Substitutions in a minibinder against an HNH endonuclease

The target was an HNH endonuclease from Alphaproteobacteria, or possibly one domain of it. The binding site spanned several strands, their neighbouring loops and a little helix, and offered a mixture of basic, aromatic and aliphatic side chains. The binder was a 73-residue, three-helix protein.

Target sequence: MPIRAENRWLYPIDWQQLSGTIRFERAGRRCEQCRRPHLRRVAHLGDGRWWDAEASCWRSDQGKRVSMKAGFTLASVRMTYVVLACAHLDHDPGNSASNNLRALCQRCHMIHDAAEHRWQRWWNAFRLRALRDLYEDPRITRQRDAAS

Starting binder: SSLEEKYMKKIRKIMKKIEKTKDEDEKEELAHRAISVFVTFLNKLQANGASPEELRRKEAEFKELYQKVEEDQ

Co-folded model of the target and the binder:
Amino acid sequence: MPIRAENRWLYPIDWQQLSGTIRFERAGRRCEQCRRPHLRRVAHLGDGRWWDAEASCWRSDQGKRVSMKAGFTLASVRMTYVVLACAHLDHDPGNSASNNLRALCQRCHMIHDAAEHRWQRWWNAFRLRALRDLYEDPRITRQRDAAS
Amino acid sequence: SSLEEKYMKKIRKIMKKIEKTKDEDEKEELAHRAISVFVTFLNKLQANGASPEELRRKEAEFKELYQKVEEDQ
């Protein structure tokens, strides 16, 4: 995922090396959530389950081996290309501590970001309601600009 | 190419076996083998410089082969 220009100053100078260390050394070129392999095409079912050809097993969206149910069909199989990116667990690009970084494939990264997007939508709605109730408090107005 | 001939021959063999077998456990094992062979083939094509369009075309060919086997069941 590309770094937004307004956030670039929050990333360490060695971000590419740090990201590479997380993705390739710690994670071993596999997503740290679902274990999908970096720079490989994989077969998947669209619900998070995917075929790990190296281990000869299906894996869940949590990377655990799963048994397939009767009724599996090749017609339901889709293909995707896997790329790992380094995600900030707390969504703060200024926090590059290694325990705050996770190597995620596109799917897991999108799910991670979707939770943050829901929070931000809720926060914006809450601010508008709270602003109507607390419009006499200038501290709330100033903090709104910092939170966007 | 000889890469395509090698892998597509393997895949067609597996599809014929799926069509003939009545054992659901064997069908599942053969399906997993076909997926693995095809994924390996796509990754080798990509490493050799195949375009996204060529890769999509091969995916469509794989699906057509399987749909034909399903229709014969």

All structures and outcomes here came from a structural model, so they are plausible predictions that no experiment has verified. Each trial was made on the best design so far, the incumbent, and compared with it. Substitutions always refer to the binder.

Trial 1. P52E replaced a proline in helix 3 that had no steady contact with the target. With it in place, the binder appeared in the model to outbind the starting design. Glu52 formed a salt bridge with the target's Arg41, and this new charge pair probably explained the gain. The variant became the incumbent.

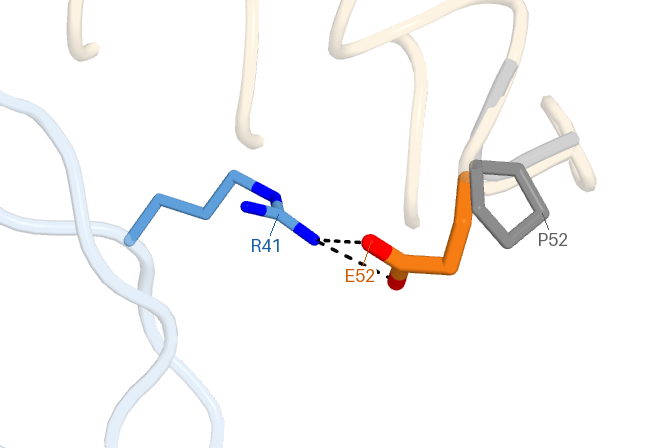
P52E beside the target's Arg41, with the old side chain in gray, the new one in orange and target residues in blue. Throughout, dashed lines are the polar contacts of just the one model drawn; the text follows the consensus of the predictions, so the two can differ.

Trial 2. F62W enlarged a helix 3 aromatic that only grazed the target's Leu74. The mutant was predicted to bind about as avidly as the incumbent. Trp62 merely brushed the target's Met79 instead, apparently trading one marginal contact for another. Phe62 stayed.

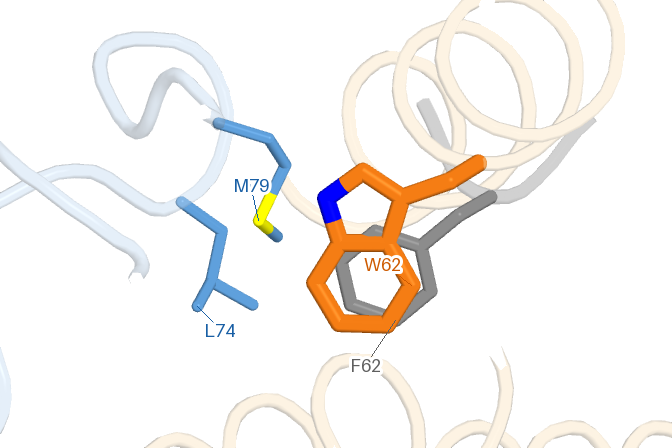
F62W with the target's Leu74 and Met79.

Trial 3. E52R reversed the charge of the helix 3 residue paired with the target's Arg41. Against the incumbent, the variant lost on predicted affinity. Arg52 found no steady contact, having given up the salt bridge and presumably being repelled by the target's arginine. Glu52 was kept.

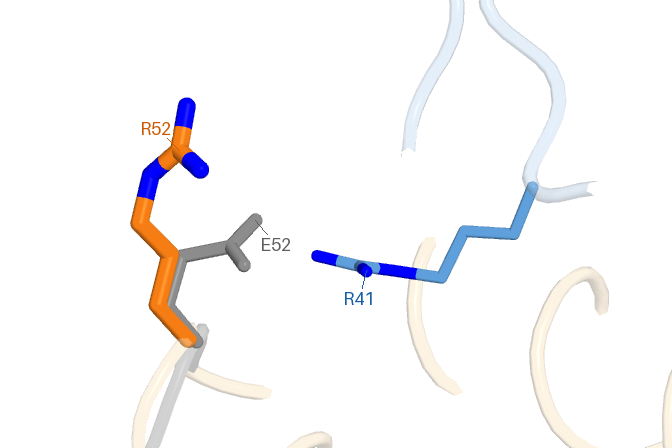
E52R with the target's Arg41.

Trial 4. N43E altered a helix 2 asparagine that lay against the target's Arg41 and hydrogen-bonded to its backbone. The modelled binder appeared to underperform the incumbent. Glu43 kept those contacts and gained a salt bridge to the target's Arg40, while the binder's Asp25 gained one to Lys69. However, the binder's Ile35 lost the target's Phe72, Leu55 lost Arg41, and Gln46 lost its hydrogen bond to Tyr81. These losses may have outweighed the new charge pairs, and Asn43 remained.

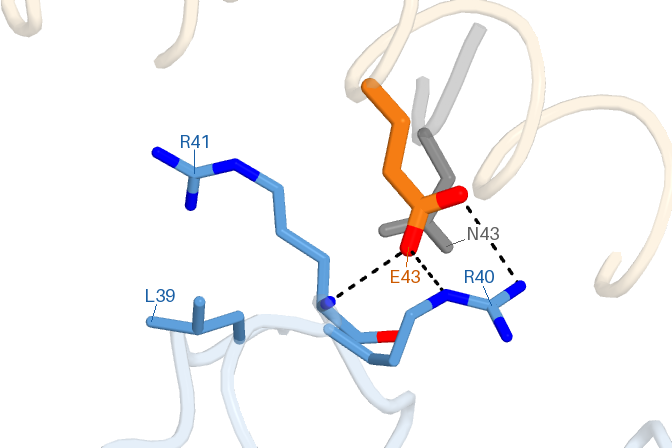
N43E with the target's Leu39, Arg40 and Arg41.

Trial 5. H32G removed a helix 2 side chain that packed against the target's Trp51, Trp58 and Phe72 and hydrogen-bonded to Trp58. The mutant was expected to bind much as the incumbent did. Gly32 scarcely reached Trp51, and some packing elsewhere was lost, but the binder's Glu28 gained packing and a backbone hydrogen bond with the target's Met68. That may have compensated, or histidine may have contributed little overall. The substitution was not kept.

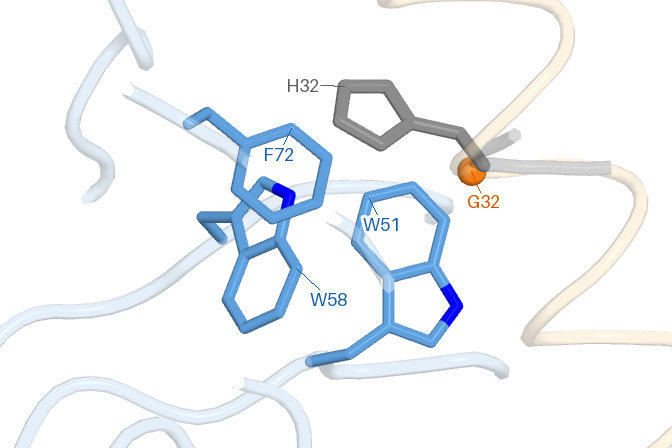
H32G with the target's Trp51, Trp58 and Phe72.

Trial 6. V39W put the largest side chain in place of a helix 2 valine that rested on the target's Met79. The variant lost heavily on predicted affinity. The model could no longer place the binder with confidence, suggesting that this central position had no room for an indole ring. Val39 stayed.

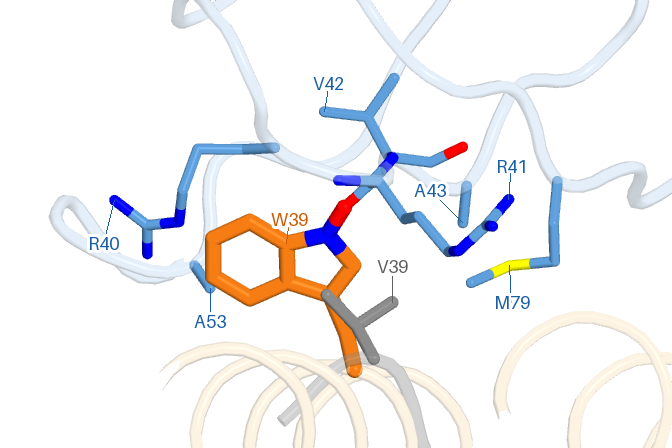
V39W with the target's Arg40, Arg41, Val42, Ala43, Ala53 and Met79.

Trial 7. E28F replaced a helix 2 glutamate that lightly touched the target's Met68, Lys69 and Phe72. With it, the binder appeared to match the incumbent in predicted binding. Phe28 packed against Met68 and Phe72, but the binder's Ala31 lost its contact with Phe72, so packing may have been redistributed more than increased. Glu28 was retained.

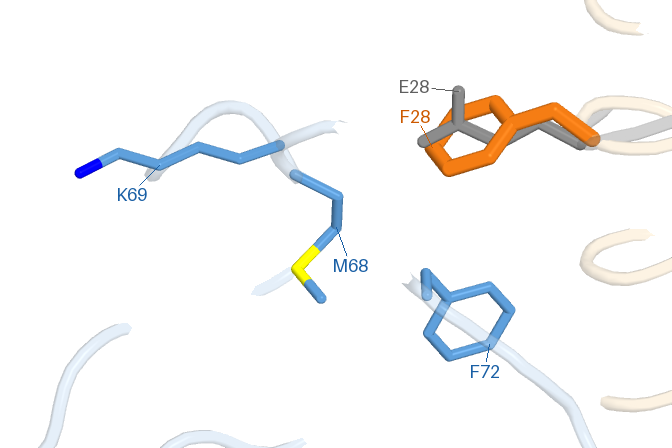
E28F with the target's Met68, Lys69 and Phe72.

Trial 8. E52W exchanged the helix 3 glutamate that bridged to the target's Arg41 for an aromatic. The mutant was predicted to bind less avidly than the incumbent, which stood. Trp52 did lie against Arg41, as aromatic rings often do with arginine. Since proline, arginine and tryptophan all trailed glutamate here, negative charge seemed to be what mattered.

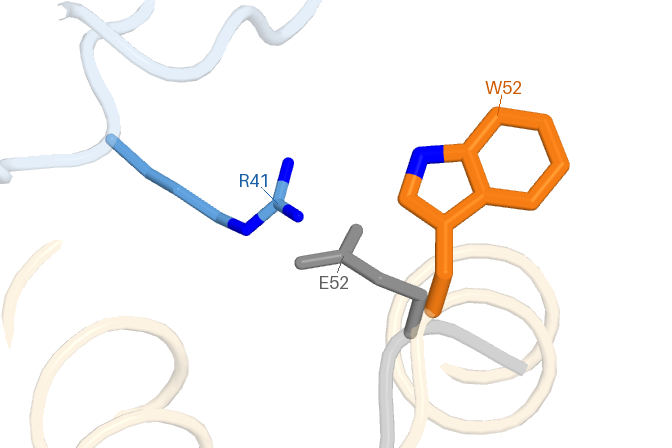
E52W with the target's Arg41.

Trial 9. K17M+Y66L changed a helix 1 lysine with no steady target contact and a helix 3 tyrosine that packed against the target's Leu74 and Ala75 and hydrogen-bonded to the Leu74 backbone. The variant roughly tied with the incumbent on predicted affinity. Met17 made no steady contact either, and Leu66 kept only the packing on Leu74. The binder's Phe62 gained the target's Met79, while Met15 lost Leu74 and both Ala31 and His32 lost Phe72. The tyrosine's hydrogen bond seemed dispensable in this pairing, but neither substitution was carried forward.

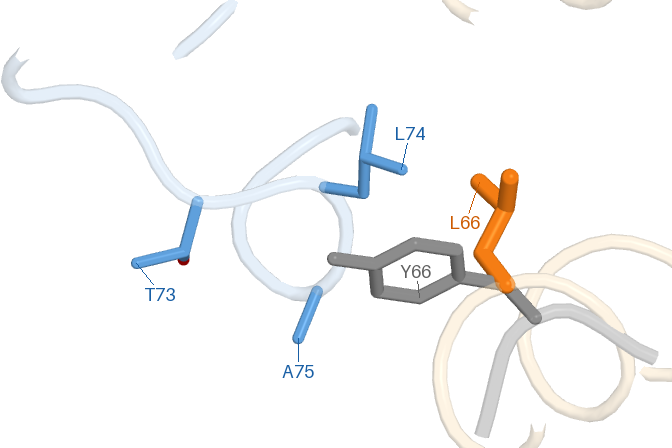
Y66L with the target's Thr73, Leu74 and Ala75.

Trial 10. I35P replaced a helix 2 isoleucine nestled among the target's Trp51, Trp58, Phe72 and Leu74. The modelled binder appeared to fall far short of the incumbent. No reliable bound arrangement emerged. Proline lacks the amide hydrogen that a helix needs, so it probably distorted helix 2 as well as removing hydrophobic packing. Ile35 stayed.

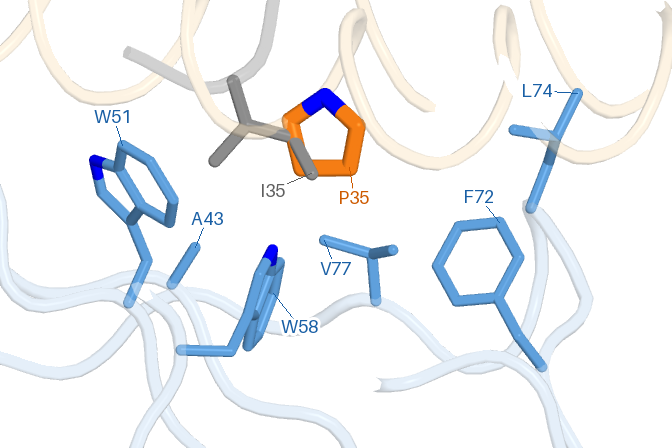
I35P with the target's Ala43, Trp51, Trp58, Phe72, Leu74 and Val77.

Trial 11. H32N put a small amide in place of the helix 2 histidine that touched the target's Trp51, Trp58 and Phe72. The mutant was predicted to bind more avidly and became the incumbent. Asn32 preserved the hydrogen bond to Trp58 and packed against Trp51 and Met68. The binder's Glu28 also settled against Met68, although Ser36 exchanged its hydrogen bond to the target's Trp51 for packing and Gln46 lost its bond to Tyr81. Given the tie with glycine, asparagine may have offered the benefit of smaller size without sacrificing the Trp58 bond.

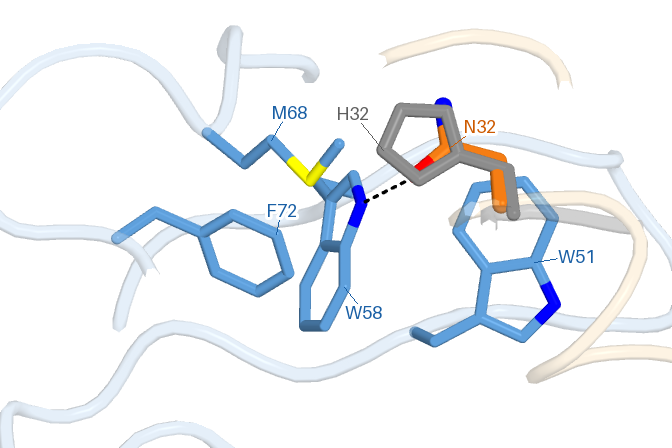
H32N with the target's Trp51, Trp58, Met68 and Phe72.

Trial 12. E59R reversed the charge of a helix 3 glutamate that packed against the target's Met79 and hydrogen-bonded to its backbone. The variant lost by a wide margin on predicted affinity and was discarded. Arg59 kept the packing but not the hydrogen bond. A long, positive side chain was probably unwelcome on a surface that included the target's Arg41 and Arg78.

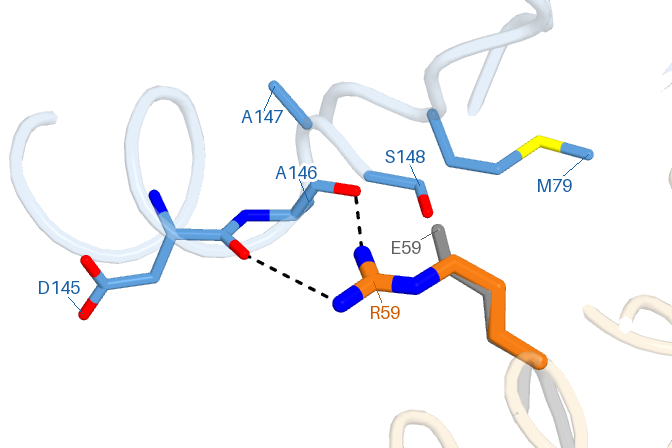
E59R, with the old binder laid onto the new pose, beside the target's Met79, Asp145, Ala146, Ala147 and Ser148.

Trial 13. S36H enlarged a helix 2 serine that now simply rested against the target's Trp51. With it in place, the binder appeared in the model to outbind the incumbent. His36 hydrogen-bonded to Trp51 and packed against both Trp51 and Ala53. The polar ring probably helped by covering more surface while restoring a hydrogen bond, and it was carried forward.

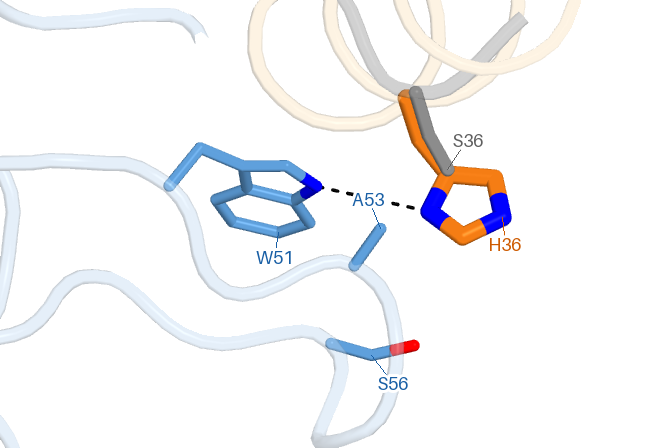
S36H with the target's Trp51, Ala53 and Ser56.

Trial 14. E59D shortened the helix 3 glutamate that packed against the target's Met79 and bonded to its backbone. The mutant was expected to bind about as well as the incumbent. Asp59 lost the hydrogen bond and hardly reached Met79, while the binder's Ile35 regained the target's Phe72. Loss of that bond alone was therefore unlikely to explain the large drop with arginine, leaving charge or bulk as likelier causes. Glu59 stayed.

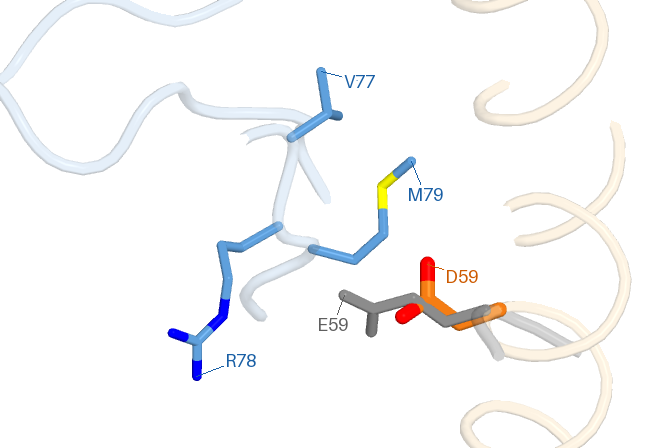
E59D with the target's Val77, Arg78 and Met79.

Trial 15. K63N+Y66L changed two helix 3 residues, a lysine hydrogen-bonded to the backbone of the target's Val77 and a tyrosine packed against its Leu74. The variant won on predicted affinity and became the incumbent. Asn63 only skimmed Val77 and Arg78, whereas Leu66 packed against both Leu74 and Val77. The binder's Glu70 gained packing on the target's Thr73 and a hydrogen bond to the Leu74 backbone. Two shorter side chains may have let the helix settle closer. Neither could be credited alone, since Y66L had only tied with a different partner in an earlier design.

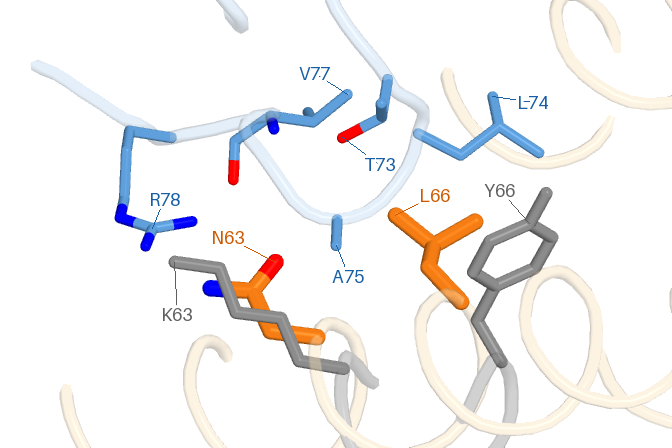
Y66L and K63N with the target's Thr73, Leu74, Ala75, Val77 and Arg78.

Trial 16. F38Y added a hydroxyl to a helix 2 ring that packed against the target's Met79. The modelled binder appeared to match the incumbent. Tyr38 made only glancing contact with Met79, the binder's Ile35 gained the target's Val77, and Gln46 lost its packing on Arg41. The hydroxyl found no evident partner on the target, and Phe38 was kept.

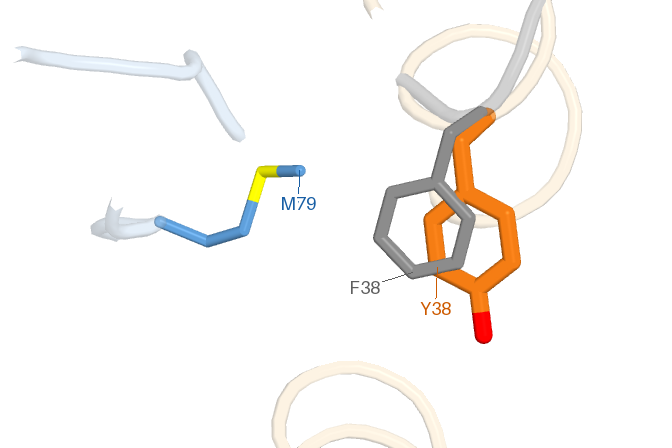
F38Y with the target's Met79.

The best design overall came from trial 15 and carried H32N+S36H+P52E+K63N+Y66L. It was predicted to bind far better than the starting design, and its interface was modelled with confidence.

Final binder: SSLEEKYMKKIRKIMKKIEKTKDEDEKEELANRAIHVFVTFLNKLQANGASEEELRRKEAEFNELLQKVEEDQ

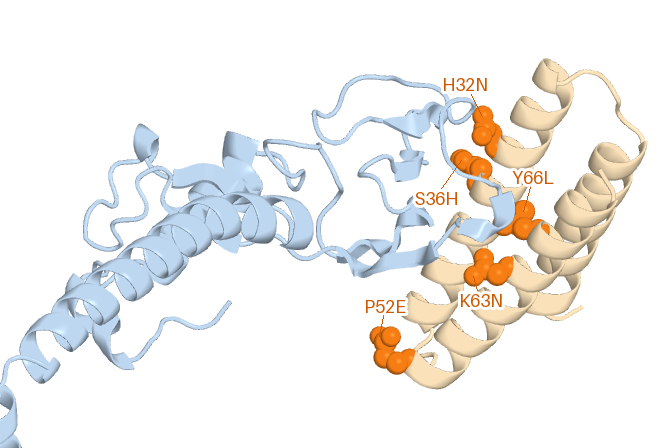
The whole final complex, with the target in pale blue, the binder in pale orange and side chains that differ from the start as orange spheres.

The predictions favored a binder whose helix 2 laid compact hydrophobic residues on the target, with Ile35 against Trp51 and Trp58 and Val39 against Ala43 and Met79. The binder's Phe38, Leu42 and Phe62 completed the packing around Met79. Beside the target's tryptophans, the preferred side chains could both pack and hydrogen-bond, as Asn32 and His36 did. The target's Arg41 was best met by an acid at binder position 52, with neutral Asn43 and Gln46 supplying hydrogen bonds. Position 59 accepted either acid, and Asn63 with Leu66 was favored as a pair near the target's Leu74 and Val77, where the binder's Glu70 bonded to the backbone.

The predictions argued most strongly against proline at binder position 35, tryptophan at 39 and arginine at 59. They also disfavored arginine or tryptophan at 52 and glutamate at 43, despite the extra salt bridges that came with the latter. Larger aromatic side chains at 28, 38 and 62 brought no predicted benefit.